# Designing a minibinder against ribosomal protein bS20

The target is small ribosomal subunit protein bS20 from Bacteria division WOR-3.

Target sequence: MLAKKSISSLKRERQNKRRRVRNRSRRAALKTALKRFQTVKSKAEAEKLLDDVQSTIDRSARHNIIHRNTARRLKSRIAREVAQLH

Starting binder: SRRRRRARRLLRRIRRVAERVVDEVEDETLANGLQFLFELAEISLENGIGYPEFGREETKRDAEEASSRRDRRAARRIFRLYDRLARRLRRL

The two are predicted to dock like this:
């Protein structure tokens, strides 16, 4: 008989680790999209990336990486920033 | 620059503390969101452009809206850490 940790506890631990890795990867994807968007220098370049950034934000909300309301506010902030670029 | 190096050291120290606080958060979406806001702070530091006020306000909202007392306390600790970081980032 295994000294406990039980078999079910070890399985839970592995599942938790896999979930954390997946979440970290998804957060990194969101970070990368925002970083790329924030390094452009002109409105024209920002507008080319806008759809991709907003799609990534929406996907992140669907995967519970950020709350739906945070995603909405972030998208609104990004759209406002593009509108103010020259 | 010296200001940027100090800000980077502060961010690393704060992230270490924040990870321990977030590990205690029960709401997985809240925990993920809090981690994301520190990623946003890293972008601000790397590029000199960013969203220090957005992140500060989001952590404040998280502290006000968390559903359990435990998660509200954790979010308040995170807001205080983020506020210190945002002030440092604004001075860059």
């Amino acid at each position: 008989m295994l000294a406990k940790k039980s078999i079910s506890s070890l399985k839970r631990e592995r599942q938790n680790k896999r979930r954390r890795v997946r979440n970290r990867s998804r957060r990194a994807a969101l970070k990368t999209a925002l970083k790329r968007f924030q390094t452009v220098k002109s409105k024209a370049e920002a507008e080319k990336l806008l759809d991709d950034v907003q799609s990534t934000i929406d996907r992140s909300a669907r995967h519970n990486i950020i709350h739906r309301n945070t995603a909405r506010r972030l998208k609104s902030r990004i759209a406002r920033e593009v509108a103010q670029l020259h | 620059s010296r200001r940027r190096r100090r800000a980077r050291r502060l961010l690393r120290r704060i992230r270490r503390v924040a990870e321990r606080v977030v590990d205690e958060v029960e709401d997985e979406t809240l925990a993920n969101g809090l981690q994301f806001l520190f990623e946003l702070a890293e972008i601000s530091l790397e590029n000199g452009i960013g969203y220090p006020e957005f992140g500060r306000e989001e952590t404040k909202r998280d502290a006000e809206e968390a559903s359990s007392r435990r998660d509200r306390r954790a979010a308040r600790r995170i807001f205080r850490l983020y506020d210190r970081l945002a002030r440092r980032l604004r001075r860059l």

All structures here are computed, so every effect on binding is a prediction rather than a measurement.

## Helix 2, helix 3 and the loop that follows

Following S to A at position 44 and A to F at position 66, the binder is predicted to bind much more weakly than its parent, the starting design. Neither original residue, S44 in helix 2 or A66 in a loop, has a steady target contact, and the new ring only grazes target H67. Binder F54 and D62 gain packing, but binder G33 loses its backbone hydrogen bond to target I65, and binder F36 leaves target L74. Those losses may outweigh the gains, and the parent stays.

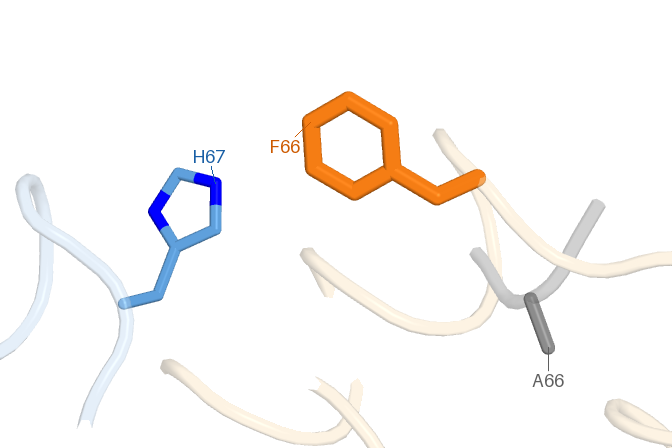
A to F at position 66 near target H67, with the old binder laid onto the new pose, the old side chain gray, the new one orange and target residues blue. Here and below, any dashes link polar atoms that lie close in one sampled model; the text goes by what most predictions agree on, which may be fewer bonds.

In the next step, A to F at position 66 with R to A at position 77 strongly impairs predicted binding. Neither position, the latter in helix 4, holds the target before or after. Binder E28 and E39 find new salt bridges, but binder R15 approaches the like-charged target K31, and the same G33 and F36 contacts disappear. I suspect that extra salt bridges cannot make up for a poorly seated helix 2.

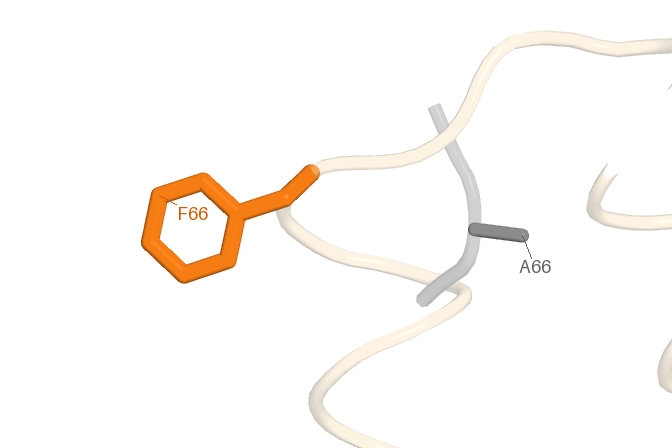
A to F at position 66, with the old binder laid onto the new pose and no target residue close enough to draw.

Combining I to F at position 43, Y to W at position 51 and R to A at position 76 is expected to weaken binding greatly. Binder Y51, in helix 3, packs against target Q38, L74 and R77 and hydrogen-bonds to Q38 and E81. Tryptophan, bulkier and without the hydroxyl, keeps none of this. In helix 2, binder F43 trades target K31 for L34, while position 76 makes no contact either way. Losing the tyrosine is a plausible cause, though it is not isolated.

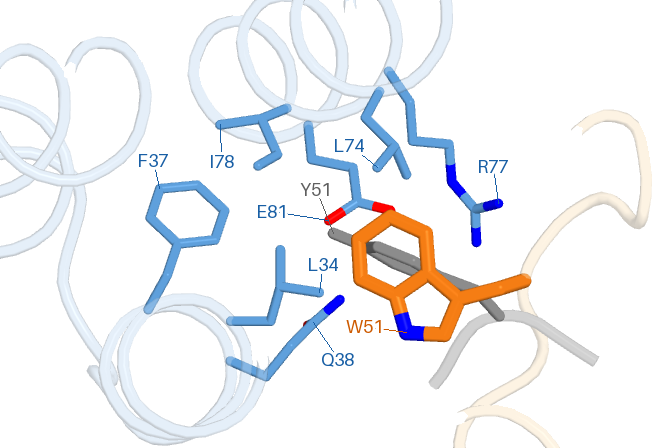
Y to W at position 51, with target L34, F37, Q38, L74, R77, I78 and E81.

Our model suggests that P to F at position 52, G to I at position 55 and A to F at position 66 together enhance recognition of the target. Binder F66 now lies against target H67, and binder E39 switches its salt bridge from target K31 to R27. Positions 52 and 55 make no steady contact, but replacing proline and glycine may steady helix 3. Since F66 also appears in both weaker variants, its value seems to depend on its company. All three mutations carry forward into the new parent.

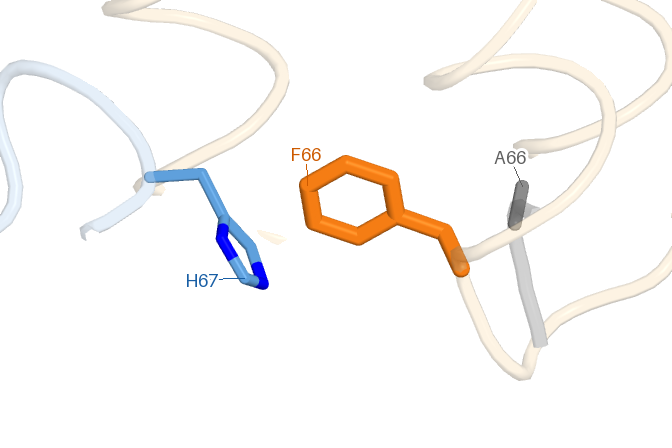
A to F at position 66, beside target H67.

## The scaffold around the binding face

Applied to this parent, R to E at position 5 and A to L at position 18 are predicted to be beneficial for binding. Both sit in helix 1 without touching the target, and the contacts do not explain the gain. Glutamate may ease repulsion in an arginine-rich binder facing a basic target, or leucine may improve internal packing. Both carry forward, and this design becomes the parent.

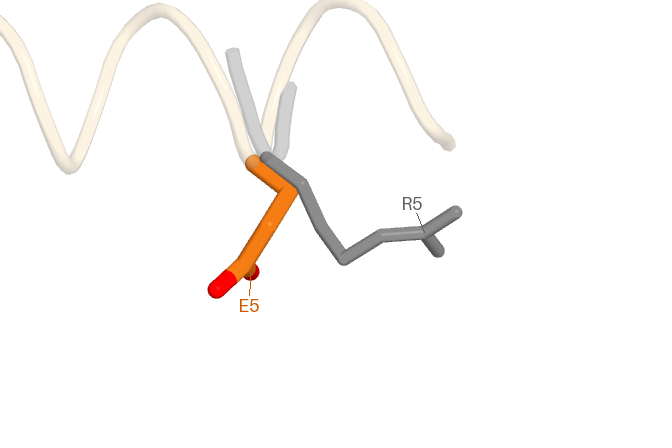
R to E at position 5, with no target residue close enough to draw.

The variant with F to Y at position 38, A to G at position 41 and A to R at position 74 engages the target about as strongly as the parent in the model. None of these helix 2 and helix 4 positions contacts the target, before or after. Binder Y51 adds packing against target Q38, to no evident benefit, and the parent is kept.

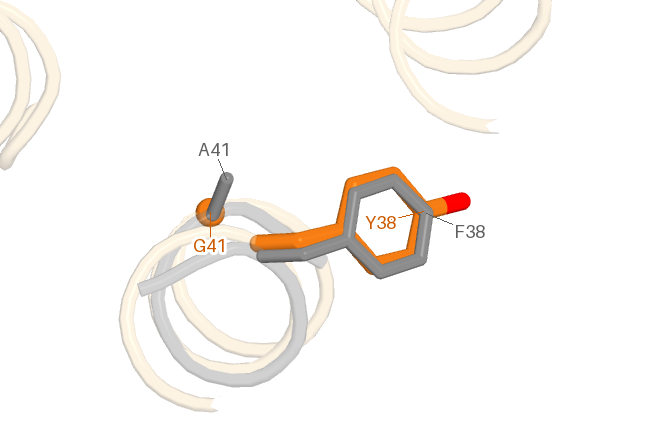
F to Y at position 38 and A to G at position 41, with no target residue close enough to draw.

## Along helix 2 and its surroundings

Following F to Y at position 38, I to P at position 43 and S to H at position 67, the binder is predicted to bind more weakly. Binder I43 nestles among target K31, L34, K35 and Q38, whereas proline only brushes K31. Positions 38 and 67 stay out of contact. Proline cannot donate a helical backbone hydrogen bond, so distortion might explain why binder F36, E39 and S44 also lose contacts.

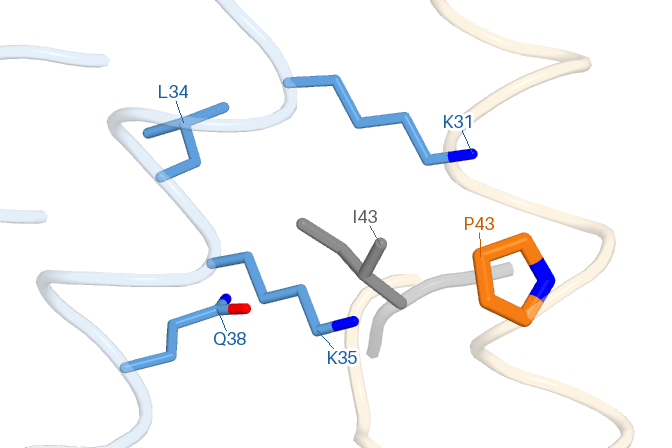
I to P at position 43, with target K31, L34, K35 and Q38.

Introduced together, E to Y at position 28, Q to E at position 35 and S to G at position 44 severely impair modelled binding. Tyrosine still packs on target R19, but gives up the glutamate's salt bridge to it and the hydrogen bond to target N23. Binder E35 gains a salt bridge to target R27, while glycine forfeits the serine's hydrogen bond to target Q38. Binder I43 also slips off target L34 and Q38. Helix 2 seems to suffer at both ends, despite new contacts from binder D23, V25 and E26.

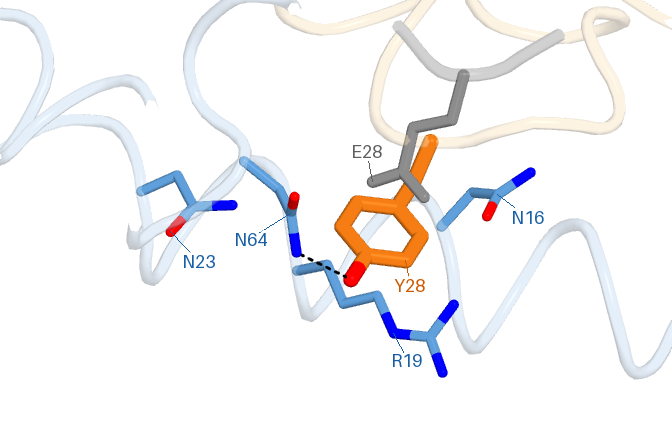
E to Y at position 28, with target N16, R19, N23 and N64.

Changing N to S at position 32, E to R at position 58 and R to H at position 61 is expected to leave binding about as it is. Binder N32 hydrogen-bonds to the backbone of target N64, and serine instead reaches the backbone of target I65 and also bonds to R27. In helix 3, binder R58 keeps the hydrogen bond to target T70 but turns a salt bridge with target R73 into a like-charge pairing. Meanwhile, histidine at 61 removes an existing like-charge pairing with R73. These effects may cancel, and the parent stands.

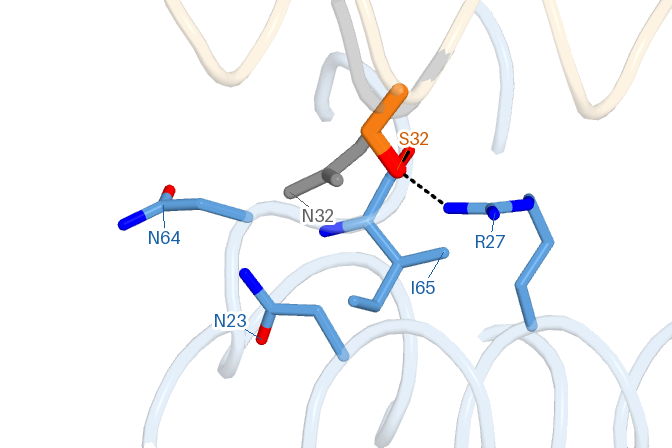
N to S at position 32, with target N23, R27, N64 and I65.

Our model suggests that I to P at position 43 with S to H at position 67 hinders recognition of the target. Here proline makes no steady contact, and binder F36, E39 and S44 again lose their hold on target L74, K31 and Q38, respectively. The tyrosine at binder position 38 is therefore not needed for this drop.

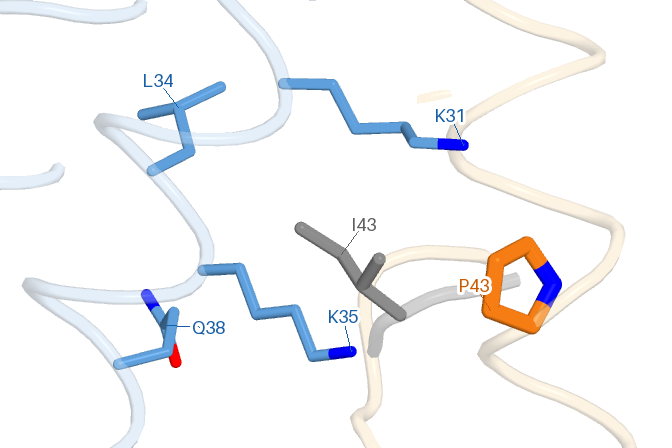
I to P at position 43, alongside target K31, L34, K35 and Q38.

Applied to the parent, S to H at position 67 and R to A at position 76 are predicted to be roughly neutral, and neither is adopted. Neither position touches the target, and the contacts are unchanged. Since the histidine is tolerated here, proline at 43 is the likely culprit in the preceding step.

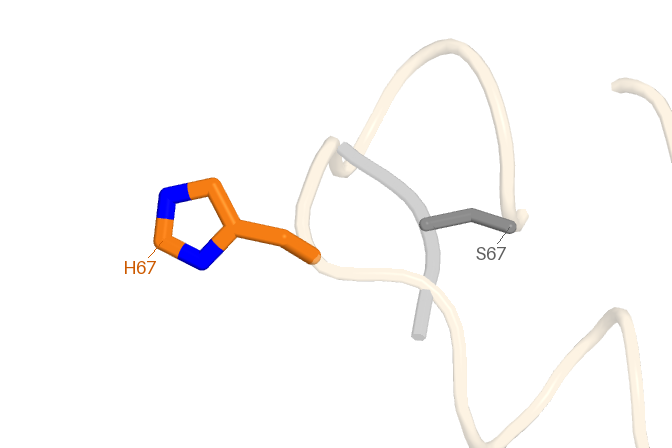
S to H at position 67, with no target residue close enough to draw.

The variant with Q to F at position 35, I to L at position 43 and I to N at position 55 is computed to engage the target less strongly than the parent. Binder F35 still packs on target R27 but cannot hydrogen-bond to it as glutamine does. Leucine keeps target L34, K35 and Q38 but lets go of K31. Asparagine at 55 makes no contact, yet neighboring binder F54 leaves target R77, perhaps because helix 3 is less well supported. Any of these could contribute.

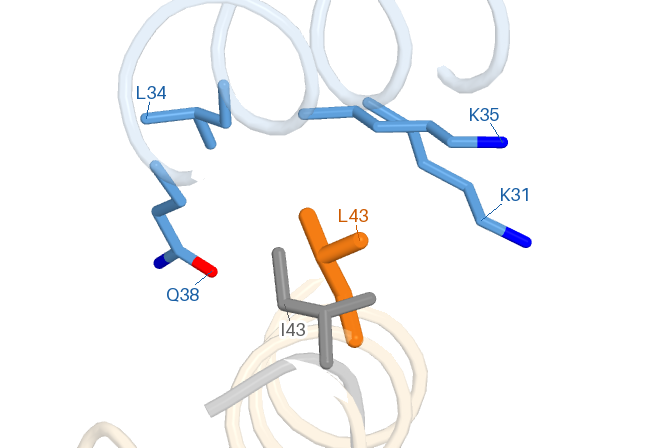
I to L at position 43, with target K31, L34, K35 and Q38.

Following N to V at position 32, N to M at position 47 and R to P at position 61, predicted binding is much weaker. Valine still packs on target I65 but has no polar group for the backbone of target N64, and the adjacent bond from binder G33 to I65 goes too. Methionine, late in helix 2, packs on target K35 and bonds to Q38 only through backbone. Proline leaves target R73 and may disrupt helix 3, so the cause remains ambiguous.

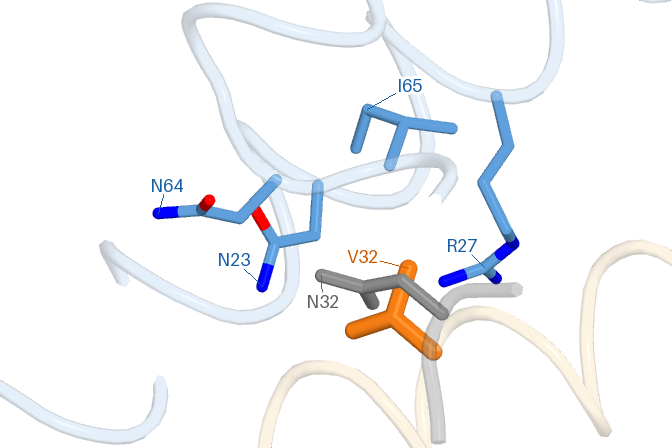
N to V at position 32, with target N23, R27, N64 and I65.

## Helix 3 and the start of helix 2

When introduced into the parent, F to E at position 54 and R to A at position 61 sharply impair predicted binding. Binder F54 spreads across target R73, L74 and R77, while glutamate retains only R77, with a salt bridge. Alanine drops the contact with R73, but so does the histidine in the earlier neutral variant. That points toward the lost ring: a charge probably cannot replace its cover over leucine and the arginine stems.

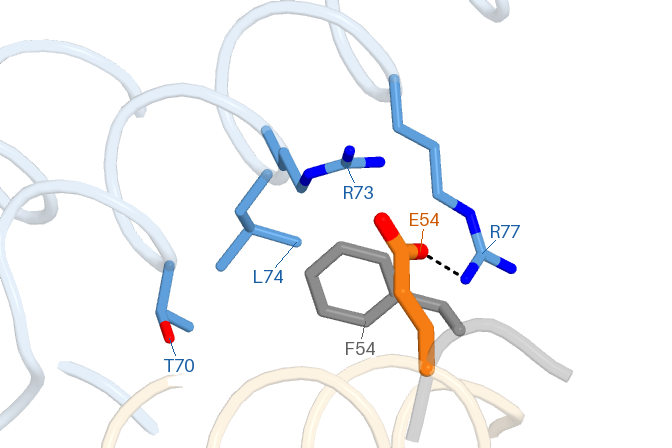
F to E at position 54, with target T70, R73, L74 and R77.

Combining E to K at position 28, Y to R at position 51 and R to D at position 61 is expected to weaken binding greatly. The model cannot place this binder reliably, so its contacts are unknown. Judging from the parent, lysine would put a positive charge by target R19, and arginine another by target R77. Aspartate might suit target R73, but repulsion at the other sites could dominate.

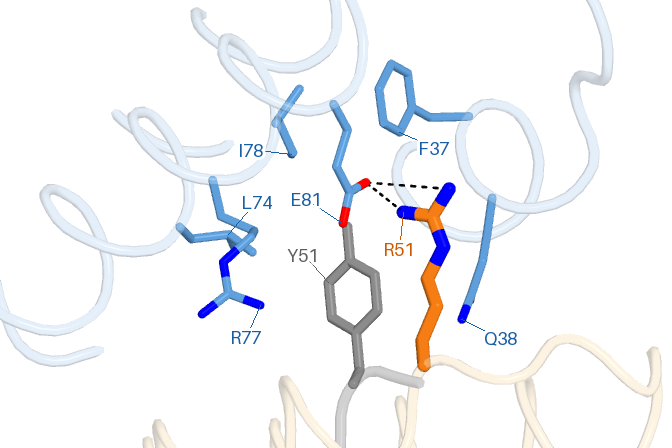
Y to R at position 51 in an uncertain pose, with target F37, Q38, L74, R77, I78 and E81.

Our model suggests that N to P at position 32 with E to A at position 46 strongly hinders recognition. Binder E46 has no steady contact in this parent, making proline the likelier cause. It keeps packing on target I65 but loses the bond to the N64 backbone, and binder E28 and F66 lose contacts with target N23 and H67. Like valine, and unlike serine, it offers that loop no side-chain hydrogen bond.

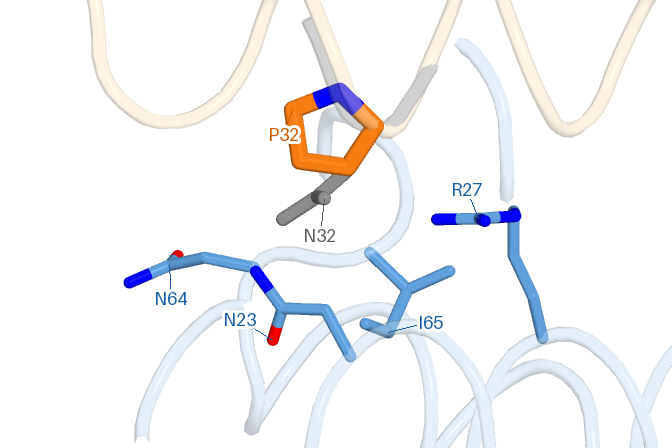
N to P at position 32, with target N23, R27, N64 and I65.

## The interface as a whole

The best design carries E5, L18, F52, I55 and F66, and its predicted binding is far better than the starting binder's, with a confidently modelled interface.

Final binder: SRRRERARRLLRRIRRVLERVVDEVEDETLANGLQFLFELAEISLENGIGYFEFIREETKRDAEEFSSRRDRRAARRIFRLYDRLARRLRRL

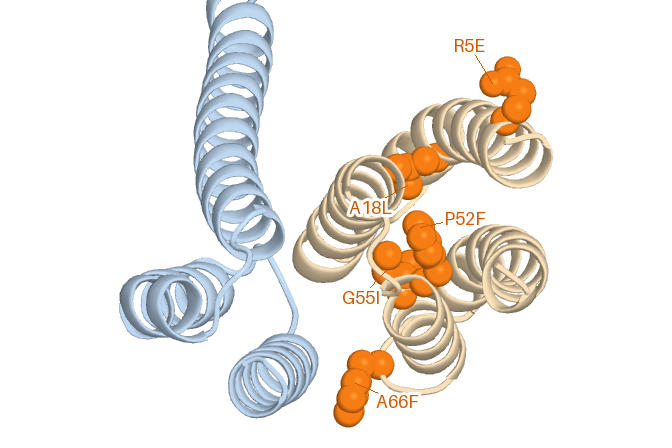
The whole final complex, with the target pale blue, the binder pale orange and side chains that differ from the start as orange spheres.

The predictions favor a nonpolar center, with binder F36 against target L30, L34, I66 and L74, isoleucine at 43 against target K31 through Q38, and aromatic F54 over target R73, L74 and R77. Around it they favor a small hydrogen-bonding side chain at 32, a backbone bond from binder G33 to target I65, and tyrosine at 51 reaching target E81. Binder E28 and E39 supply acids for target R19 and R27, Q35 also bonds to R27, and S44 and N47 bond to target Q38. Positions 58 and 61 look more forgiving, at least when changed together.

The predictions disfavor proline at 32 or 43, a charge replacing the ring at 51 or 54, and changes that pull binder F36 off target L74. Since mutations always come in groups, these assignments are inferences. Of the retained mutations, only F66 touches the target, which suggests that the scaffold behind the contacts deserves as much attention as the contacts themselves.